Substitutions in a nanobody directed at a DegV family protein

The nanobody covered a mixed surface of helices, strands and loops on its target, a DegV family protein from Anaerolinea sp. Much of this surface was nonpolar, with charged side chains interspersed. All structures and binding outcomes described here were computed, and none was measured.

Target sequence: EVVVILLSGHFSGAMLSAQQAAQQSPIPVHVYDSRAVTAGLAWQVLAAARARERGASAQEMLAAADEVRRKVRLVIALDTLEYLHRGGRIGKAAWLAGSVLRIKPLVRVNHETGIVEAYGVERTRQRVIEAMIKRFFSEVAGEGRLHVAVMHGMAEEEAQAIAAHIRQEYPDAEVYVHLTGPILGLNTGPRALALGGYRE

Starting nanobody sequence: QVQLQESGGGLVQAGGSLRLSCAASGSILEYMVFGWYRQAPGKQRELVAVIVSDSTKQADSVKGRFTISRDNAKNTVYLQMDSLRPEDTAVYYCNAEDYLQPDDQYWGQGTQVTVSS

Residues are numbered sequentially along each chain, not by an antibody scheme. Each step altered the best design so far, and every substitution was in the binder, whose three binding loops are termed CDR1, CDR2 and CDR3.

1. Taken alone, Tyr31Asn was predicted to make the nanobody bind less tightly than the starting design. In CDR1, Tyr31 had rested on the target strand formed by Ala118, Tyr119 and Gly120. The variant could not be placed reliably, but a short polar amide probably covered this strand less well than a ring. Tyr31 was retained.

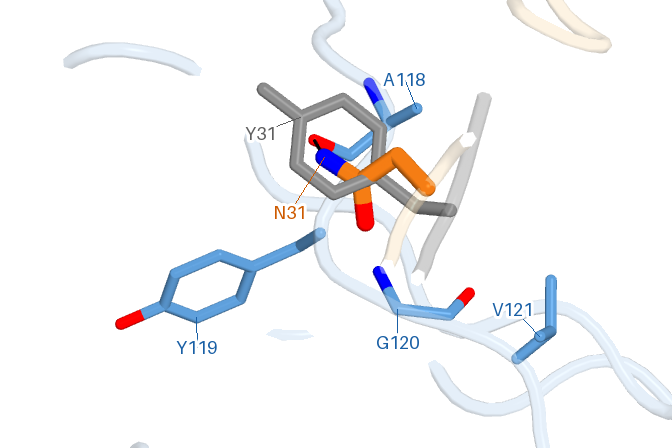
Tyr31Asn beside target Ala118, Tyr119, Gly120 and Val121, with the old side chain gray, the new one orange and target residues blue. The close-ups each come from a single predicted structure, whose polar contacts are dashed; the discussion ignores those that don't recur across predictions.

2. With Glu30Trp and Leu100Trp in place, modelled binding was far worse. Glu30 in CDR1 had formed a salt bridge with target Arg135, while Leu100 in CDR3 had nestled among target Leu84, Val107, Val116, Glu117 and Ala118. No dependable binding geometry emerged. Tryptophan may have been too bulky for the leucine's site, although the two effects could not be separated. Neither substitution was kept.

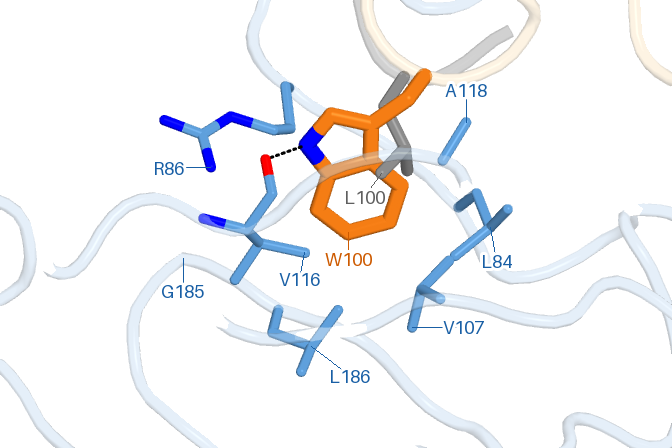
Leu100Trp among target Leu84, Val107, Val116 and Ala118.

3. For the variant combining Ser53Thr, Asp54Ile and Asp98Ala, the computed interface was far weaker. Asp54 in CDR2 had formed a salt bridge with target Arg123, whereas binder Ser53 and Asp98 had only grazed target Val121 and Ala118, respectively. Removing the charge pair was a plausible cause, but it was not tested alone and the new contacts were uncertain. The set was discarded.

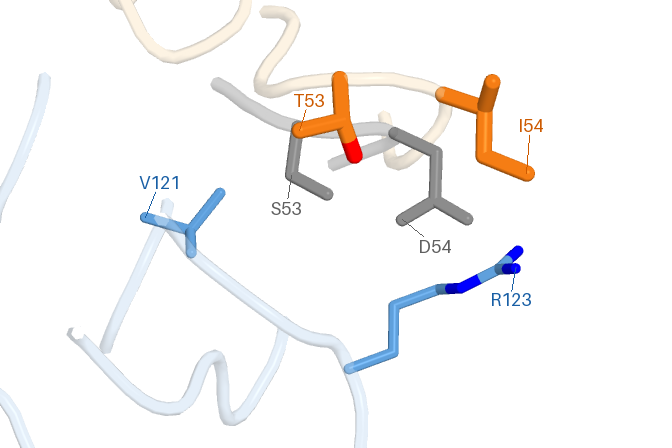
Asp54Ile and Ser53Thr near target Val121 and Arg123.

4. Against the best design so far, Leu100His was predicted to leave a far poorer binder. The model found no convincing arrangement for the complex. Leucine had lain against the aliphatic side chains of target Leu84, Val107 and Val116, which presumably suited a polar imidazole ring badly. This isolated change marked position 100 as sensitive, and leucine stayed.

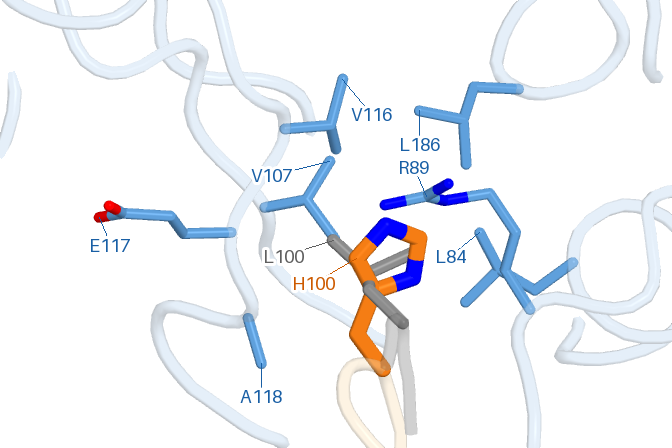
Leu100His with target Leu84, Val107, Val116, Glu117 and Ala118.

5. Once the binder acquired Asn95Trp and Gln101Ile, the complex was expected to be much less stable. In CDR3, Asn95 had hydrogen-bonded to target Lys92, and Gln101 had scarcely reached target Val116. An indole may have crowded the lysine while depriving it of a partner, though the variant's placement was too uncertain to confirm this. Both substitutions were dropped.

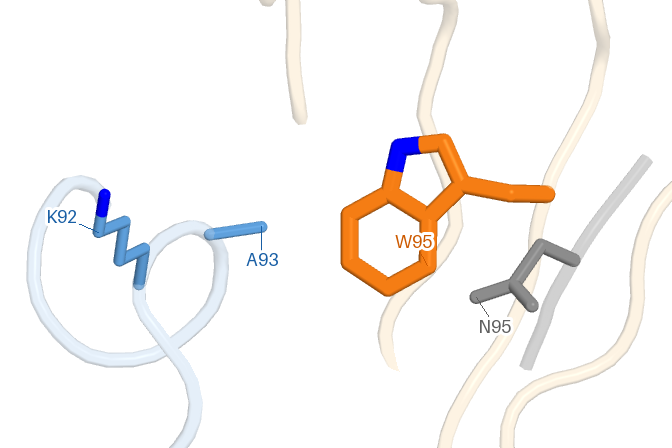
Asn95Trp next to target Lys92 and Ala93.

6. Taken together, Glu30Gly, Asp98Asn and Tyr99Val gave much looser predicted binding. Tyr99 in CDR3 had contacted target Leu81, Leu84, Pro105, Ala118 and Val121, and hydrogen-bonded to the target backbone at Leu106 and Gly120. Valine probably could not fill that space, and glycine could not pair with target Arg135. With simultaneous changes and no trustworthy structure, the cause remained open. None was carried forward.

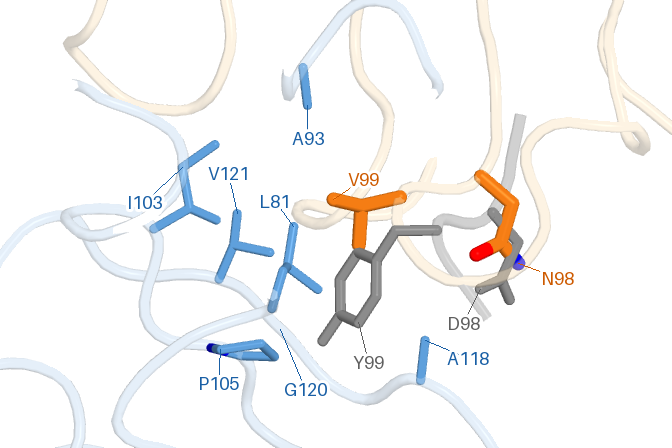
Tyr99Val and Asp98Asn with target Leu81, Pro105, Ala118 and Val121.

7. With Ser55Ala in place, the nanobody was predicted to bind better. Serine in CDR2 had only brushed target Leu96, whereas alanine lay against target Arg123. Elsewhere, binder framework Tyr37 lost its contact with target Lys92. Removing the hydroxyl may have eased packing here by sparing the cost of shielding a polar group from water. This became the best design so far.

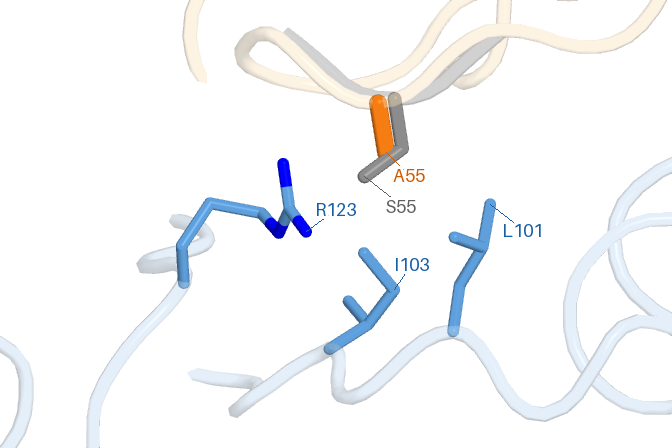
Ser55Ala near target Leu101, Ile103 and Arg123.

8. For the Asn95Glu variant, modelled binding was about the same. The hydrogen bond to target Lys92 became a salt bridge, but binder Val33 lost a backbone hydrogen bond to that lysine, and binder Glu97 lost contacts with target Gly91 and Ala93. These losses may have offset the new charge pair. Asn95 was retained.

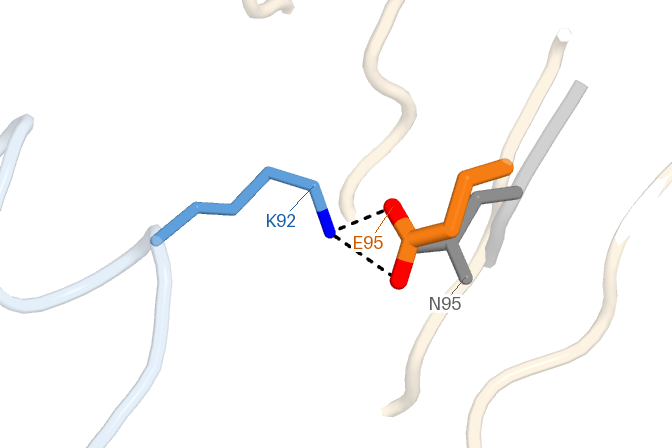
Asn95Glu beside target Lys92.

9. Against the best design so far, Val50Thr, Ser53Asn and Tyr99Met were predicted to yield a much poorer binder. Val50 in CDR2 had touched Lys92, Trp95 and Leu96 on a target helix, while binder Ser53 had made only marginal contact. The variant could not be positioned with confidence. Added polarity against the helix, or loss of the ring at binder position 99, could have been responsible. The set was rejected.

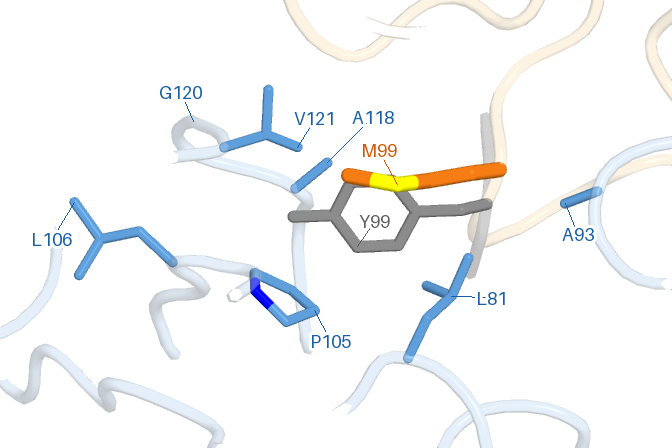
Tyr99Met among target Leu81, Pro105, Leu106, Ala118 and Val121.

10. After the binder acquired Glu30Asp, Val52Leu and Asp98Asn, the complex was expected to be more stable. Leu52 in CDR2 met the same target residues as valine (Leu96, Ile103 and Val121), perhaps filling that nonpolar patch more fully. Binder Asp30 lost the salt bridge to target Arg135 and lay near the like charge of target Glu122, while binder Asn98 still only skimmed target Ala118. Binder Ala55 shifted from target Arg123 to Ile103. No single substitution could be credited, and all three were carried forward.

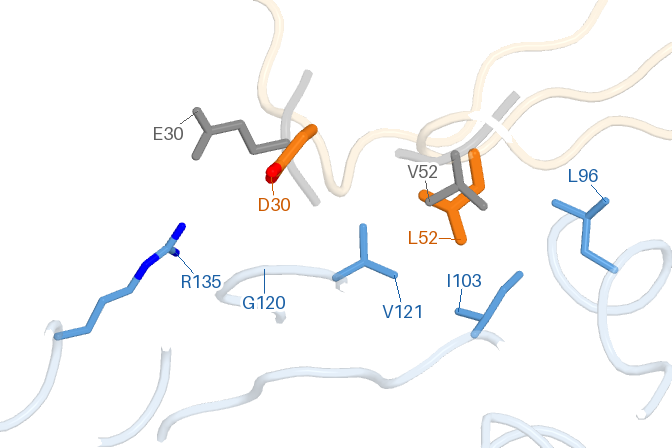
Val52Leu and Glu30Asp with target Leu96, Ile103, Val121 and Arg135.

11. Taken alone, Tyr99Phe left predicted binding about as tight as before. Without the hydroxyl, the hydrogen bonds to the target backbone at Leu106 and Gly120 disappeared, but the ring gained contacts with target Leu81, Leu84 and Val121. Nonpolar packing appeared to compensate for the lost bonds. The substitution was not adopted at this step.

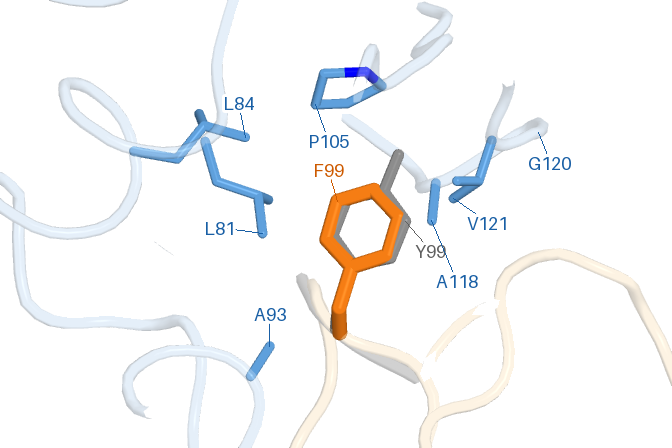
Tyr99Phe among target Leu81, Leu84, Pro105, Ala118 and Val121.

12. With Tyr31Ile in place, the nanobody was computed to bind about equally well. Isoleucine covered target Ala118, Tyr119 and Gly120, as tyrosine had, with some contacts gained and lost elsewhere. Set beside the asparagine of step 1, this suggested that the strand needed nonpolar cover but not necessarily a ring. Tyr31 remained.

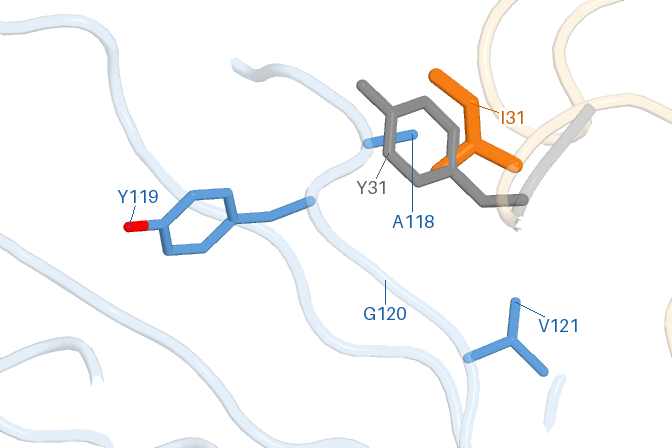
Tyr31Ile against target Ala118, Tyr119, Gly120 and Val121.

13. For the variant with Met32Tyr and Gln58Tyr, predicted binding was essentially unchanged. Position 32 in CDR1 had no persistent target contact with either side chain, and position 58 in CDR2 stayed at the fringe of target Trp95. Neither new ring seemed to find much surface to cover, and the pair was set aside.

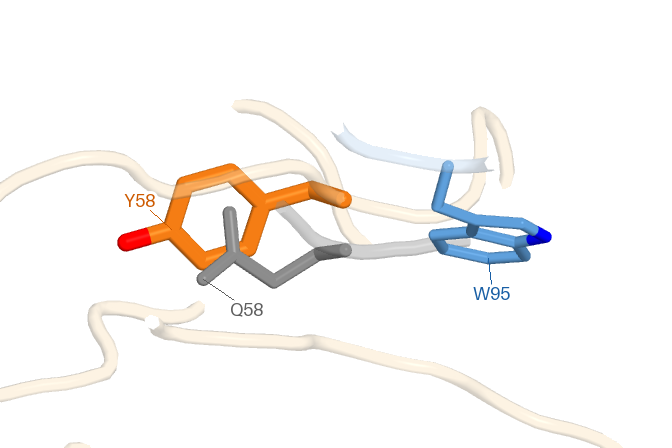
Gln58Tyr near target Trp95.

14. Against the best design so far, Met32Tyr with Tyr99Phe was predicted to give a better binder. Binder Phe99 again gave up the backbone hydrogen bonds, and it lay against target Leu81, Pro105, Ala118 and Val121. Binder Tyr32 made no lasting target contact. Since neither substitution had helped in steps 11 and 13, the gain seemed to depend on their combination, for reasons the contacts did not reveal. Both were kept.

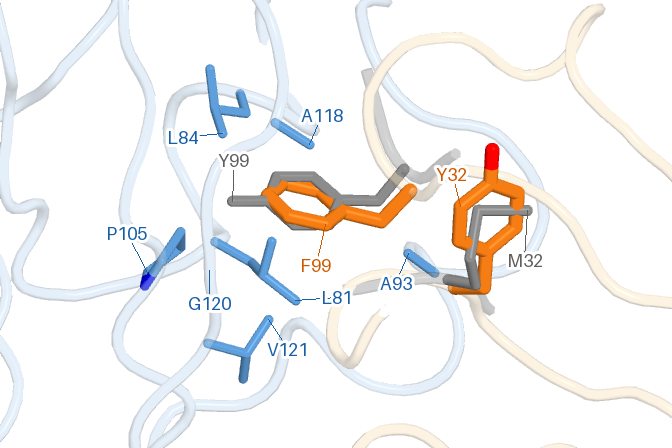
Tyr99Phe and Met32Tyr with target Leu81, Pro105, Ala118 and Val121.

15. Once the binder acquired Leu29Pro and Asp103Glu, the modelled complex was more stable. Neither position, in CDR1 and CDR3 respectively, engaged the target steadily before or after, so the contacts offered no explanation. Proline restricts backbone motion and might have steadied CDR1, but its effect was not isolated. Both substitutions were carried forward.

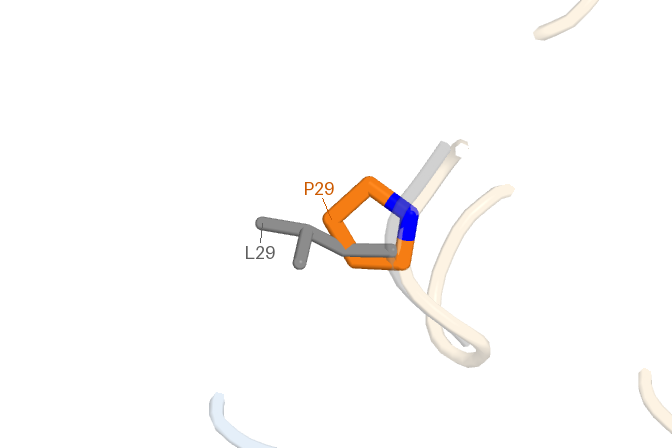
Leu29Pro, with no target residue near enough to be drawn.

16. Taken together, Leu52Trp and Glu97Asp were predicted to make binding far less tight. Binder Trp52 kept the leucine's contacts and also reached target Leu81, Ala93 and Val100. Asp97 in CDR3 preserved the salt bridge with target Lys92 but lost the hydrogen bond to its backbone. The indole may have overfilled its site, or the shorter acid may have anchored the loop less well. Neither was kept.

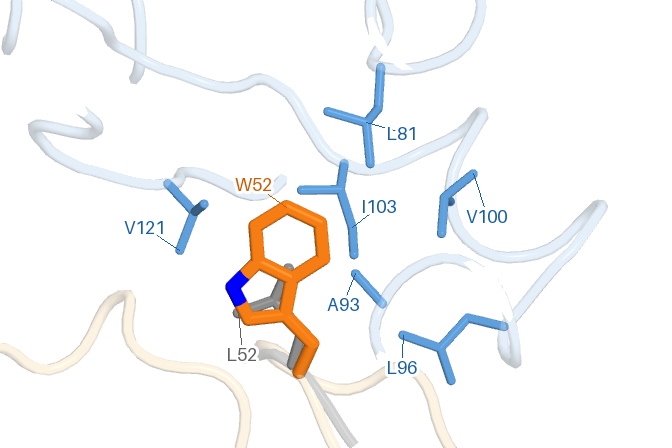
Leu52Trp among target Leu81, Ala93, Leu96, Val100, Ile103 and Val121.

The best design overall came from step 15 and carried Leu29Pro, Glu30Asp, Met32Tyr, Val52Leu, Ser55Ala, Asp98Asn, Tyr99Phe and Asp103Glu. It was predicted to bind far better than the starting nanobody, and its interface was modelled with confidence.

Final nanobody sequence: QVQLQESGGGLVQAGGSLRLSCAASGSIPDYYVFGWYRQAPGKQRELVAVILSDATKQADSVKGRFTISRDNAKNTVYLQMDSLRPEDTAVYYCNAENFLQPEDQYWGQGTQVTVSS

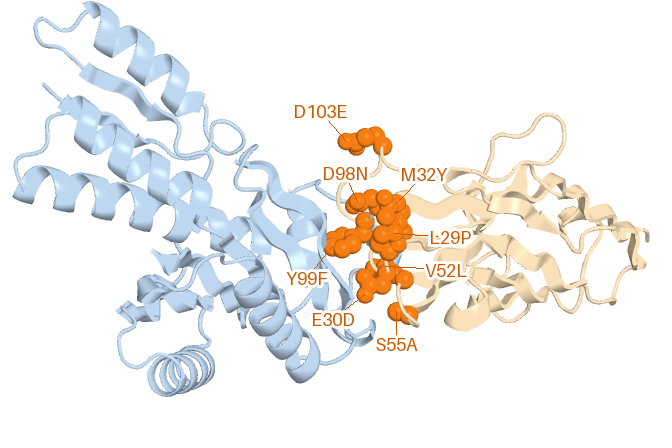
The whole final complex, with the target pale blue, the binder pale orange and side chains that differ from the start as orange spheres.

The predictions favored nonpolar side chains matched in size to the target's hydrophobic patches. In the binder, these were an aromatic ring at 99, with the hydroxyl dispensable, leucine at 100, and tyrosine or isoleucine at 31. Alanine was preferred to serine at 55, and the best design placed Val50 and Leu52 against target Leu96. It also retained polar partners for the target's basic residues, with binder Asn95 and Glu97 holding target Lys92 and binder Asp54 pairing with target Arg123. A second acid beside the lysine brought no predicted gain, whereas some combinations involving loop residues outside the interface did.

The clearest changes to avoid were polar replacements at nonpolar contacts, namely asparagine at binder position 31 and histidine at 100. On the weaker evidence of combined substitutions, the predictions also disfavored tryptophan at 52, 95 or 100, loss of the ring at 99, removal of the charge at 54 and shortening of the acid at 97.